A nanobody against cyanophycinase

The target is a cyanophycinase from the Microgenomates group, and the sequence used here may be a single domain of the protein. The binding site combines a short helix, neighbouring strands and loops, and offers both nonpolar and charged groups. All structures and binding effects described here are computed predictions rather than measurements.

Target sequence: MNADIIIGESSGAMIVGEFRPTYQNNKTIVTKGLGILKDTIIEAHYTQRDNHQALRDEMKMSGVEYGIGIDNNTGIIIDTKTYPKKYDVVGSGLVELIKKS

Starting nanobody: QVQLQESGGGLVQAGGSLRLSCKASGITVSDYVMTWYRQAPGKERELVALIAGELLIYTVDSVKGRFTISRDNVQNTVYLEMNNLKPEDTAVYYCNAIGEYNLADYWGQGTQVTVSS

Residues are numbered sequentially along each chain, not by an antibody scheme. At the start, the nanobody's three binding loops, CDR1, CDR2 and CDR3, gather around the target helix spanning Ser11 to Val16, and CDR3 also forms backbone hydrogen bonds to target Arg20. The nanobody framework meets the target's N-terminal segment and Ile36. Each variant is made from the running best, initially this design, and compared with it.

Leu103Ala, in CDR3, is predicted to be advantageous and becomes the running best. The leucine only grazes target Thr31, and the alanine lies at the fringe of target Arg20 and Thr22. Shedding a bulky, little-used side chain may help the loop settle, but these faint contacts do not explain the gain.

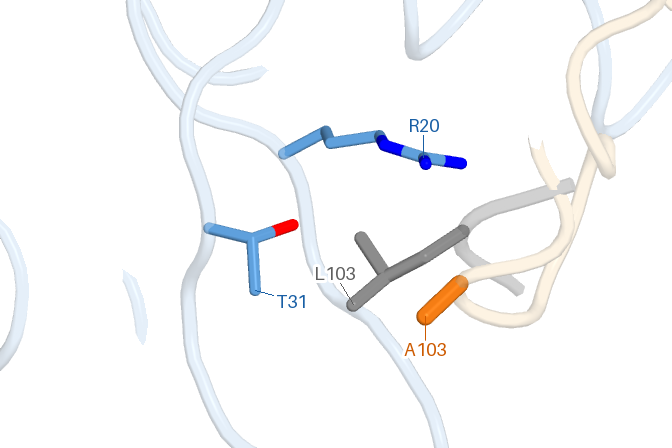
Leu103Ala with target Arg20 and Thr31, showing the old side chain in gray, the new one in orange and target residues in blue. Throughout, dashed lines are the polar contacts of just the one model drawn; some don't hold up in repeat predictions, and the text doesn't count them.

Tyr58Thr, in CDR2, is predicted to be damaging. The tyrosine ring rests against target Ile5 and Ile36, whereas threonine scarcely reaches target Ala3 and Asp4. Lost nonpolar packing probably outweighs the gains elsewhere, which include a salt bridge from binder Lys64 to target Asp4.

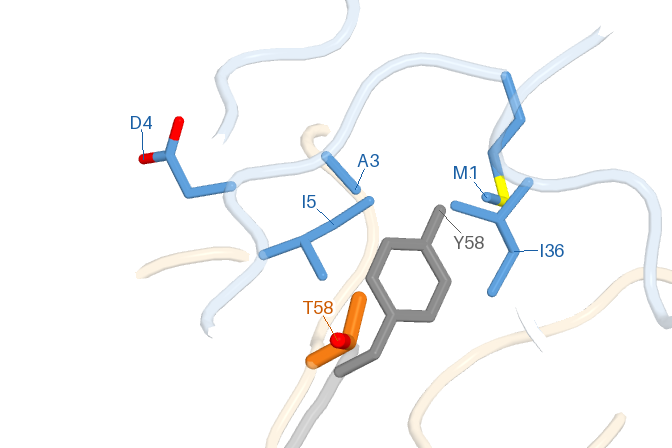
Tyr58Thr with target Ala3, Asp4, Ile5 and Ile36.

The variant combining Tyr58Trp with Gly99Ile in CDR3 is predicted to bind more weakly. Tryptophan keeps the contacts with target Ile5 and Ile36, but binder position 99 loses its backbone hydrogen bond to target Arg20, and packing around the helix shifts. Glycine may allow a backbone shape that isoleucine resists, although neither substitution is tested alone.

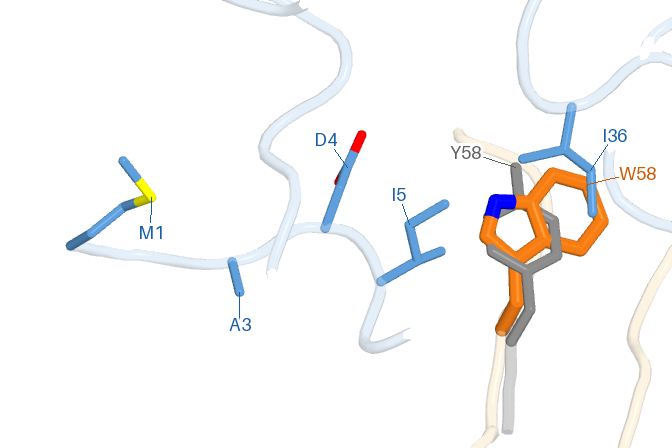
Tyr58Trp beside target Ile5 and Ile36.

Tyr58Glu is predicted to be severely damaging. No reliable arrangement of the complex emerges, so the new contacts are unknown. A carboxylate is plausibly a poor replacement for a ring lying against the target's isoleucines, especially with target Asp4 nearby.

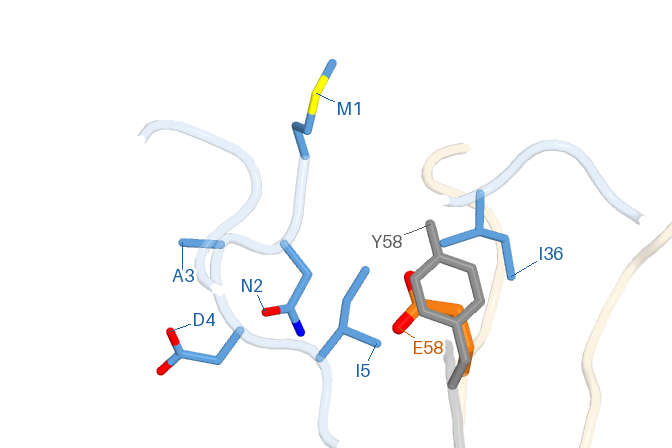
Tyr58Glu with target Asp4, Ile5 and Ile36.

Together, Leu56Phe in CDR2 and Tyr101Phe in CDR3 are predicted to be damaging. Binder Phe56 retains target Val16 and adds Ile5, Ile6 and Ala13. Binder Phe101 preserves the packing against target Ser11 and Met14 and the main-chain hydrogen bond with Tyr23. The contacts leave the loss unexplained, and show that touching more of the target need not help.

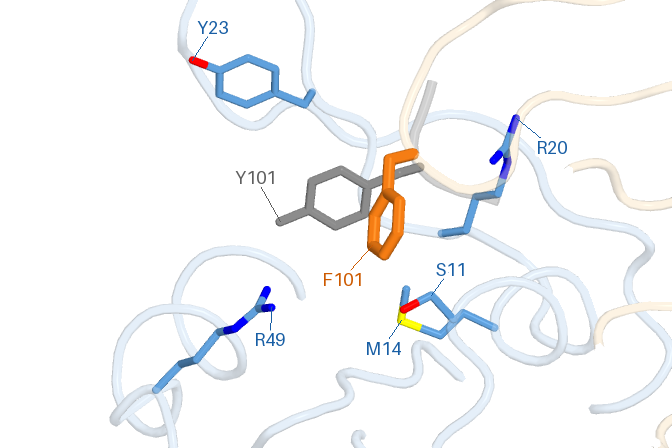
Tyr101Phe among target Ser11, Met14 and Tyr23.

With Leu56Ile in CDR2 and Glu100Leu in CDR3, the nanobody is predicted to bind much more weakly. In the running best, Leu56 meets target Val16, while Glu100 lies against target Ser11 and Gly12 and makes a backbone hydrogen bond to Arg20. The variant cannot be placed with confidence, and either substitution could be responsible.

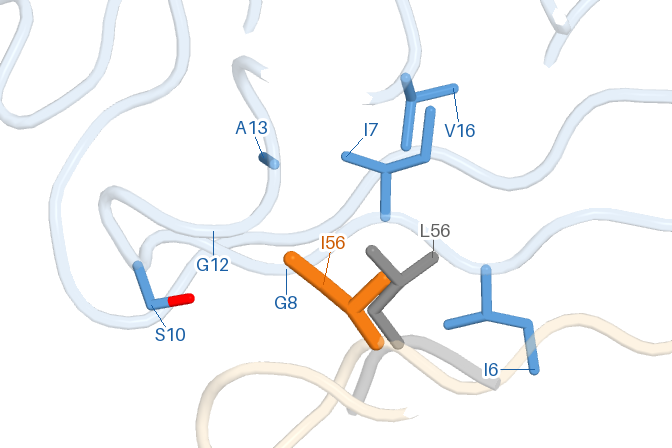
Leu56Ile with target Gly12, Ala13 and Val16.

Val33Ile, in CDR1, is predicted to be tolerated, with no real gain, and is not carried forward. Both side chains sit against target Gly12 and Ile15, so the extra carbon seems to fit without adding much. A salt bridge also appears between binder Lys64 and target Asp4.

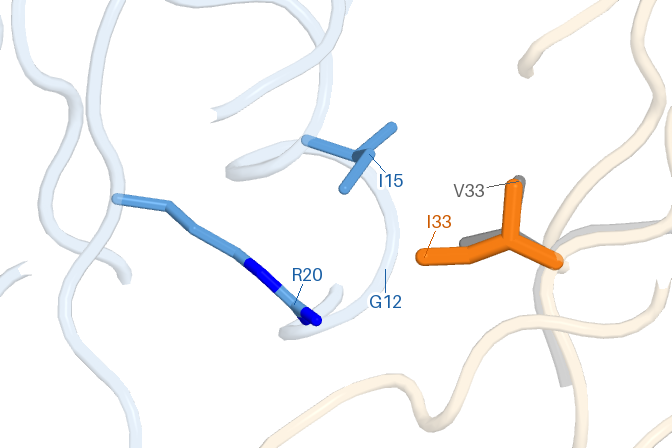
Val33Ile beside target Gly12 and Ile15.

The Tyr58Phe variant is predicted to bind about as tightly as the running best, which keeps its tyrosine. Phenylalanine still covers target Ile5 and Ile36, though binder Leu55 loses touch with target Gly8. This suggests that the ring matters at position 58 and the hydroxyl is dispensable.

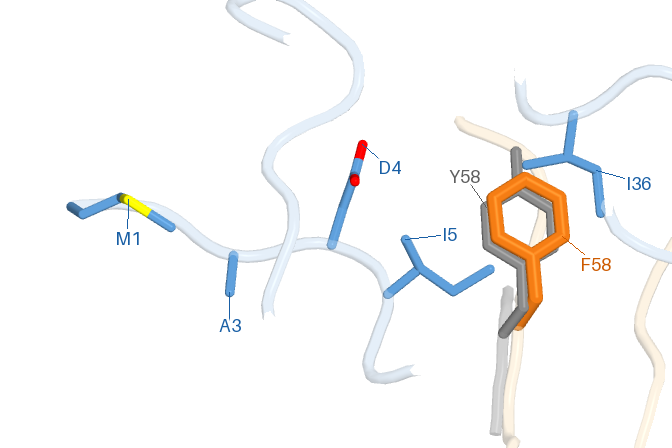
Tyr58Phe with target Ile5 and Ile36.

Ile98Leu, in CDR3, is predicted to be damaging. Leucine keeps the contact with target Ile15 and adds Arg20, and binder Leu56 picks up target Ala13, so no lost contact accounts for the result. Isoleucine branches closer to the backbone, which may better support the loop's shape.

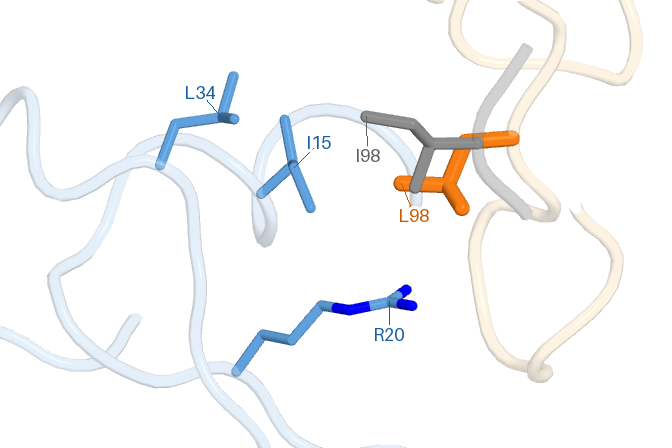
Ile98Leu among target Ile15, Arg20 and Leu34.

The pairing of Val33Pro with Leu50Ala in CDR2 is predicted to be severely damaging. The original valine contacts target Gly12 and Ile15, and the leucine brushes target Leu34 and Ile36, but the variant has no dependable bound model. Proline could distort the backbone, or alanine could leave a cavity.

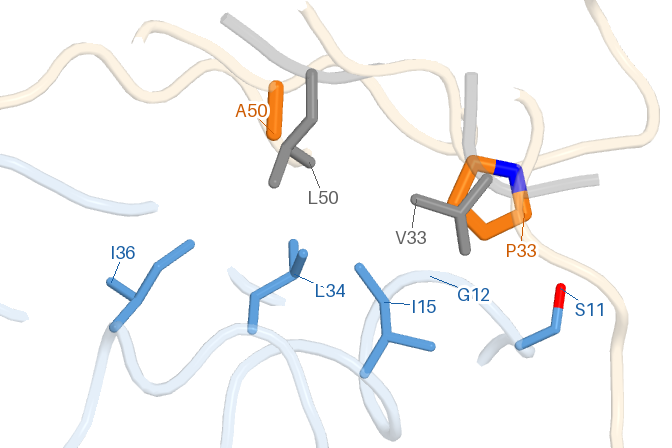
Val33Pro and Leu50Ala with target Gly12, Ile15, Leu34 and Ile36.

With Ala52Gly, in CDR2, the nanobody is predicted to bind more weakly. The alanine methyl rests on target Gly12, where the absence of a side chain allows a close approach to the helix. Glycine makes no lasting contact in its place and may also loosen the loop.

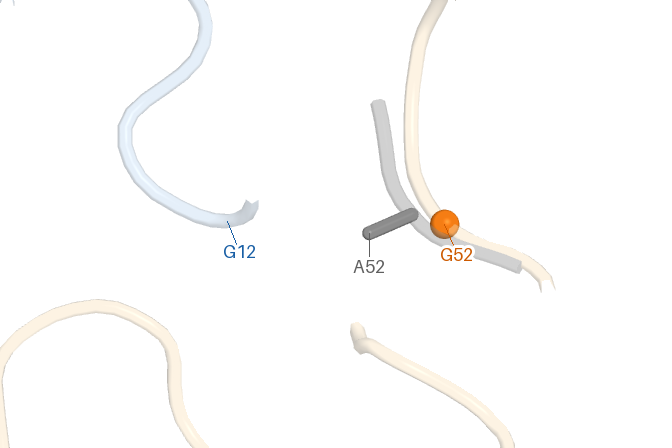
Ala52Gly beside target Gly12.

Ile98Met is predicted to be severely damaging. Isoleucine lies against target Ile15, whereas the position of the methionine variant on the target is uncertain. Methionine is nonpolar but flexible and unbranched, so, as with leucine, nonpolar character alone appears insufficient here.

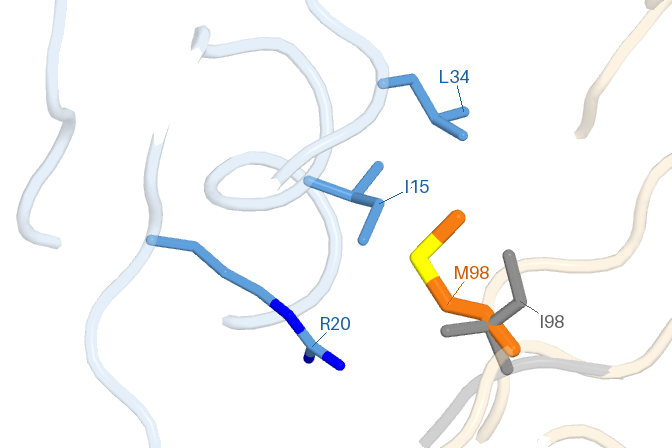
Ile98Met, laid onto the earlier design's pose, with target Ile15, Arg20 and Leu34.

The Tyr58Ser variant is predicted to bind more weakly. Serine gives up target Ile5 and Ile36 for a glancing contact with Asp4, and binder Leu56 leaves target Val16. As with threonine, new framework contacts with target Met1 and Asp4 apparently cannot make up for the ring.

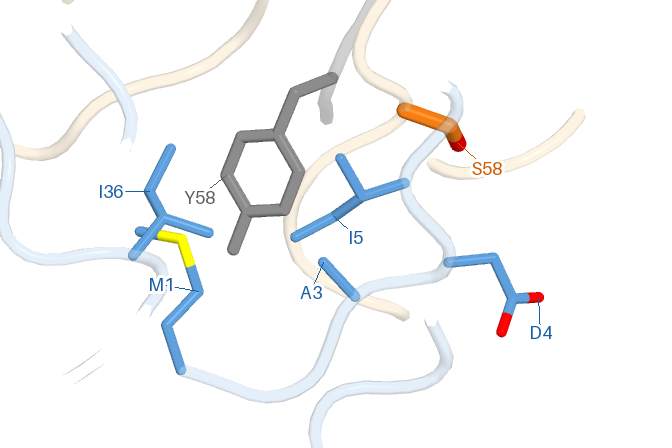
Tyr58Ser with target Met1, Asp4, Ile5 and Ile36.

Val33Thr, joined by Asn102Asp in CDR3, is predicted to be severely damaging. Threonine holds target Ile15 but loses Gly12. Aspartate forfeits the backbone hydrogen bond to target Arg20 and only skims that residue, Thr22 and Tyr23. The missing bond is a plausible cause, although the two effects cannot be separated.

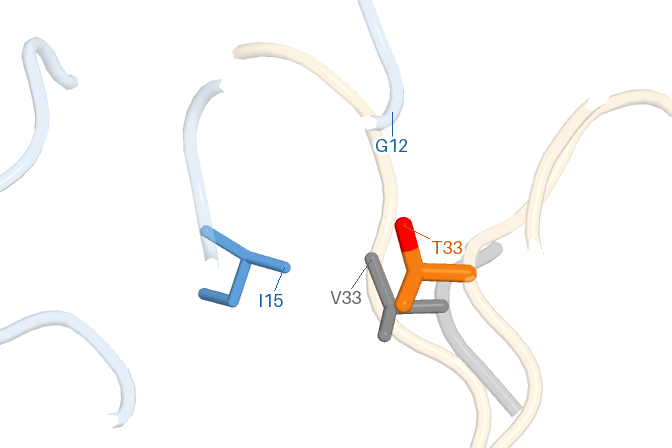
Val33Thr beside target Gly12 and Ile15.

The variant carrying Ala52Thr and Asn102Leu is predicted to bind much more weakly. Threonine still meets target Gly12, but binder position 102 again loses its bond to target Arg20. Binder Leu55 and Leu56 also part from target Gly8 and Val16, so the cost may arise in either loop.

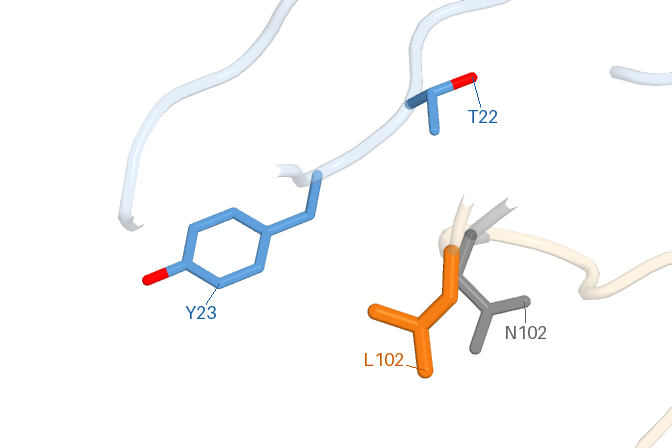
Asn102Leu with target Thr22 and Tyr23.

Leu55Pro, in CDR2, is predicted to be damaging. Leucine lies along target Ile6 and Gly8, while proline finds no stable partner. Binder Val33 and Ala52 also lose target Gly12, suggesting that proline's constrained backbone alters the fit beyond its own position.

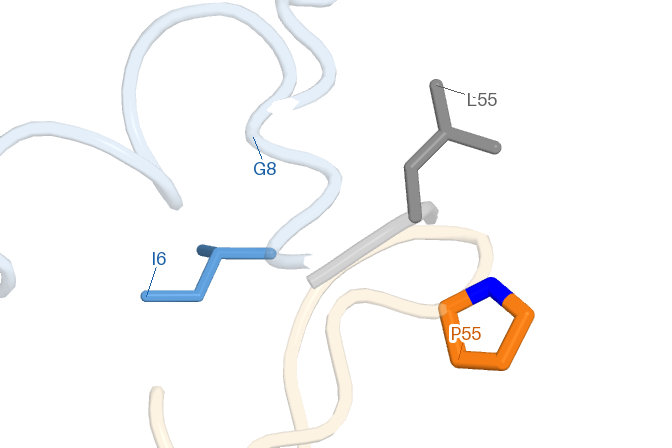
Leu55Pro beside target Ile6 and Gly8.

With Val33Asn and Tyr101Glu, the nanobody is predicted to bind much more tightly, and this variant becomes the running best. Like the tyrosine, binder Glu101 contacts target Ser11 and Met14 and shares a main-chain hydrogen bond with Tyr23. It adds packing against target Tyr23, hydrogen bonds to target Ser11 and His45, and a salt bridge with target Arg49. A carboxylate suits this cluster of hydrogen-bond donors and positive charge.

Binder Asn33 keeps target Ile15 but loses Gly12. CDR2 also readjusts, gaining contacts with target Ile7, Ile15 and Leu34 and giving up those with Ile5, Gly8 and Gly12. The new polar network is an attractive explanation for the gain, but neither substitution is isolated, so the credit belongs to the pair.

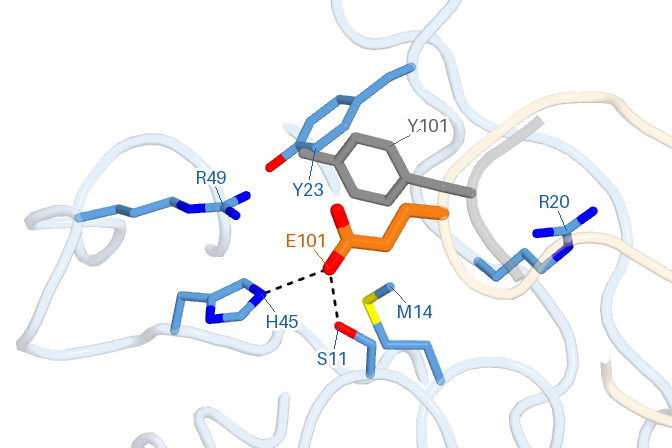
Tyr101Glu among target Ser11, Met14, Tyr23, His45 and Arg49.

On this new background, Ile98Trp is predicted to be severely damaging. The isoleucine still rests on target Ile15 in the running best, while the variant yields no trustworthy complex. The large indole probably fits poorly at a position already sensitive to subtler changes of shape.

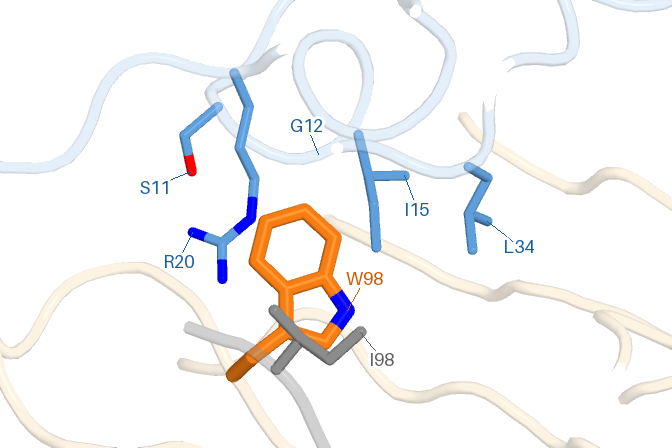
Ile98Trp with target Ile15, Arg20 and Leu34.

Glu54Ile, in CDR2, is predicted to be tolerated without benefit and is not kept. Either side chain only just reaches target Glu9, which suggests that charge matters little at this edge of the interface.

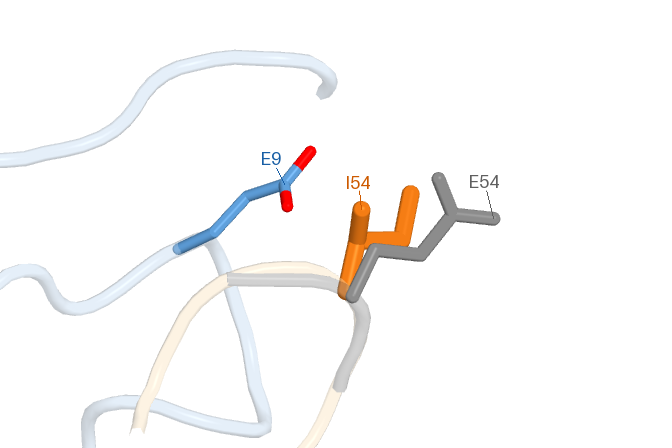
Glu54Ile beside target Glu9.

The best design overall carries Val33Asn, Tyr101Glu and Leu103Ala. It is predicted to bind much more tightly than the starting nanobody, with moderate confidence in the modelled interface.

Final nanobody: QVQLQESGGGLVQAGGSLRLSCKASGITVSDYNMTWYRQAPGKERELVALIAGELLIYTVDSVKGRFTISRDNVQNTVYLEMNNLKPEDTAVYYCNAIGEENAADYWGQGTQVTVSS

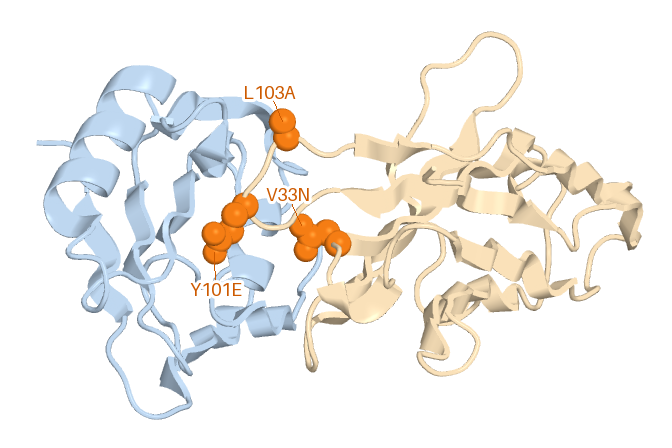
The final complex, with the target in pale blue, the binder in pale orange and the side chains that differ from the start as orange spheres.

Against this target, the predictions favor a binder whose CDR3 combines polar recognition with closely fitted packing. Glutamate at position 101, accompanied by asparagine at 33 in CDR1, engages target Ser11, His45 and Arg49. Binder Gly99 and Asn102 supply backbone hydrogen bonds to target Arg20, isoleucine at 98 covers target Ile15, and alanine is preferred to leucine at 103. In CDR2, the predictions favor tyrosine or phenylalanine at 58 against target Ile36, alanine over glycine at 52, and retaining the leucines at 50, 55 and 56, although those at 50 and 56 are changed only in paired substitutions.

They disfavor small polar or acidic side chains at binder position 58, proline at 55, and leucine, methionine or tryptophan at 98. Combinations that sacrifice a backbone hydrogen bond to target Arg20 are also predicted to weaken binding, and extra nonpolar contact alone is no assurance of a gain.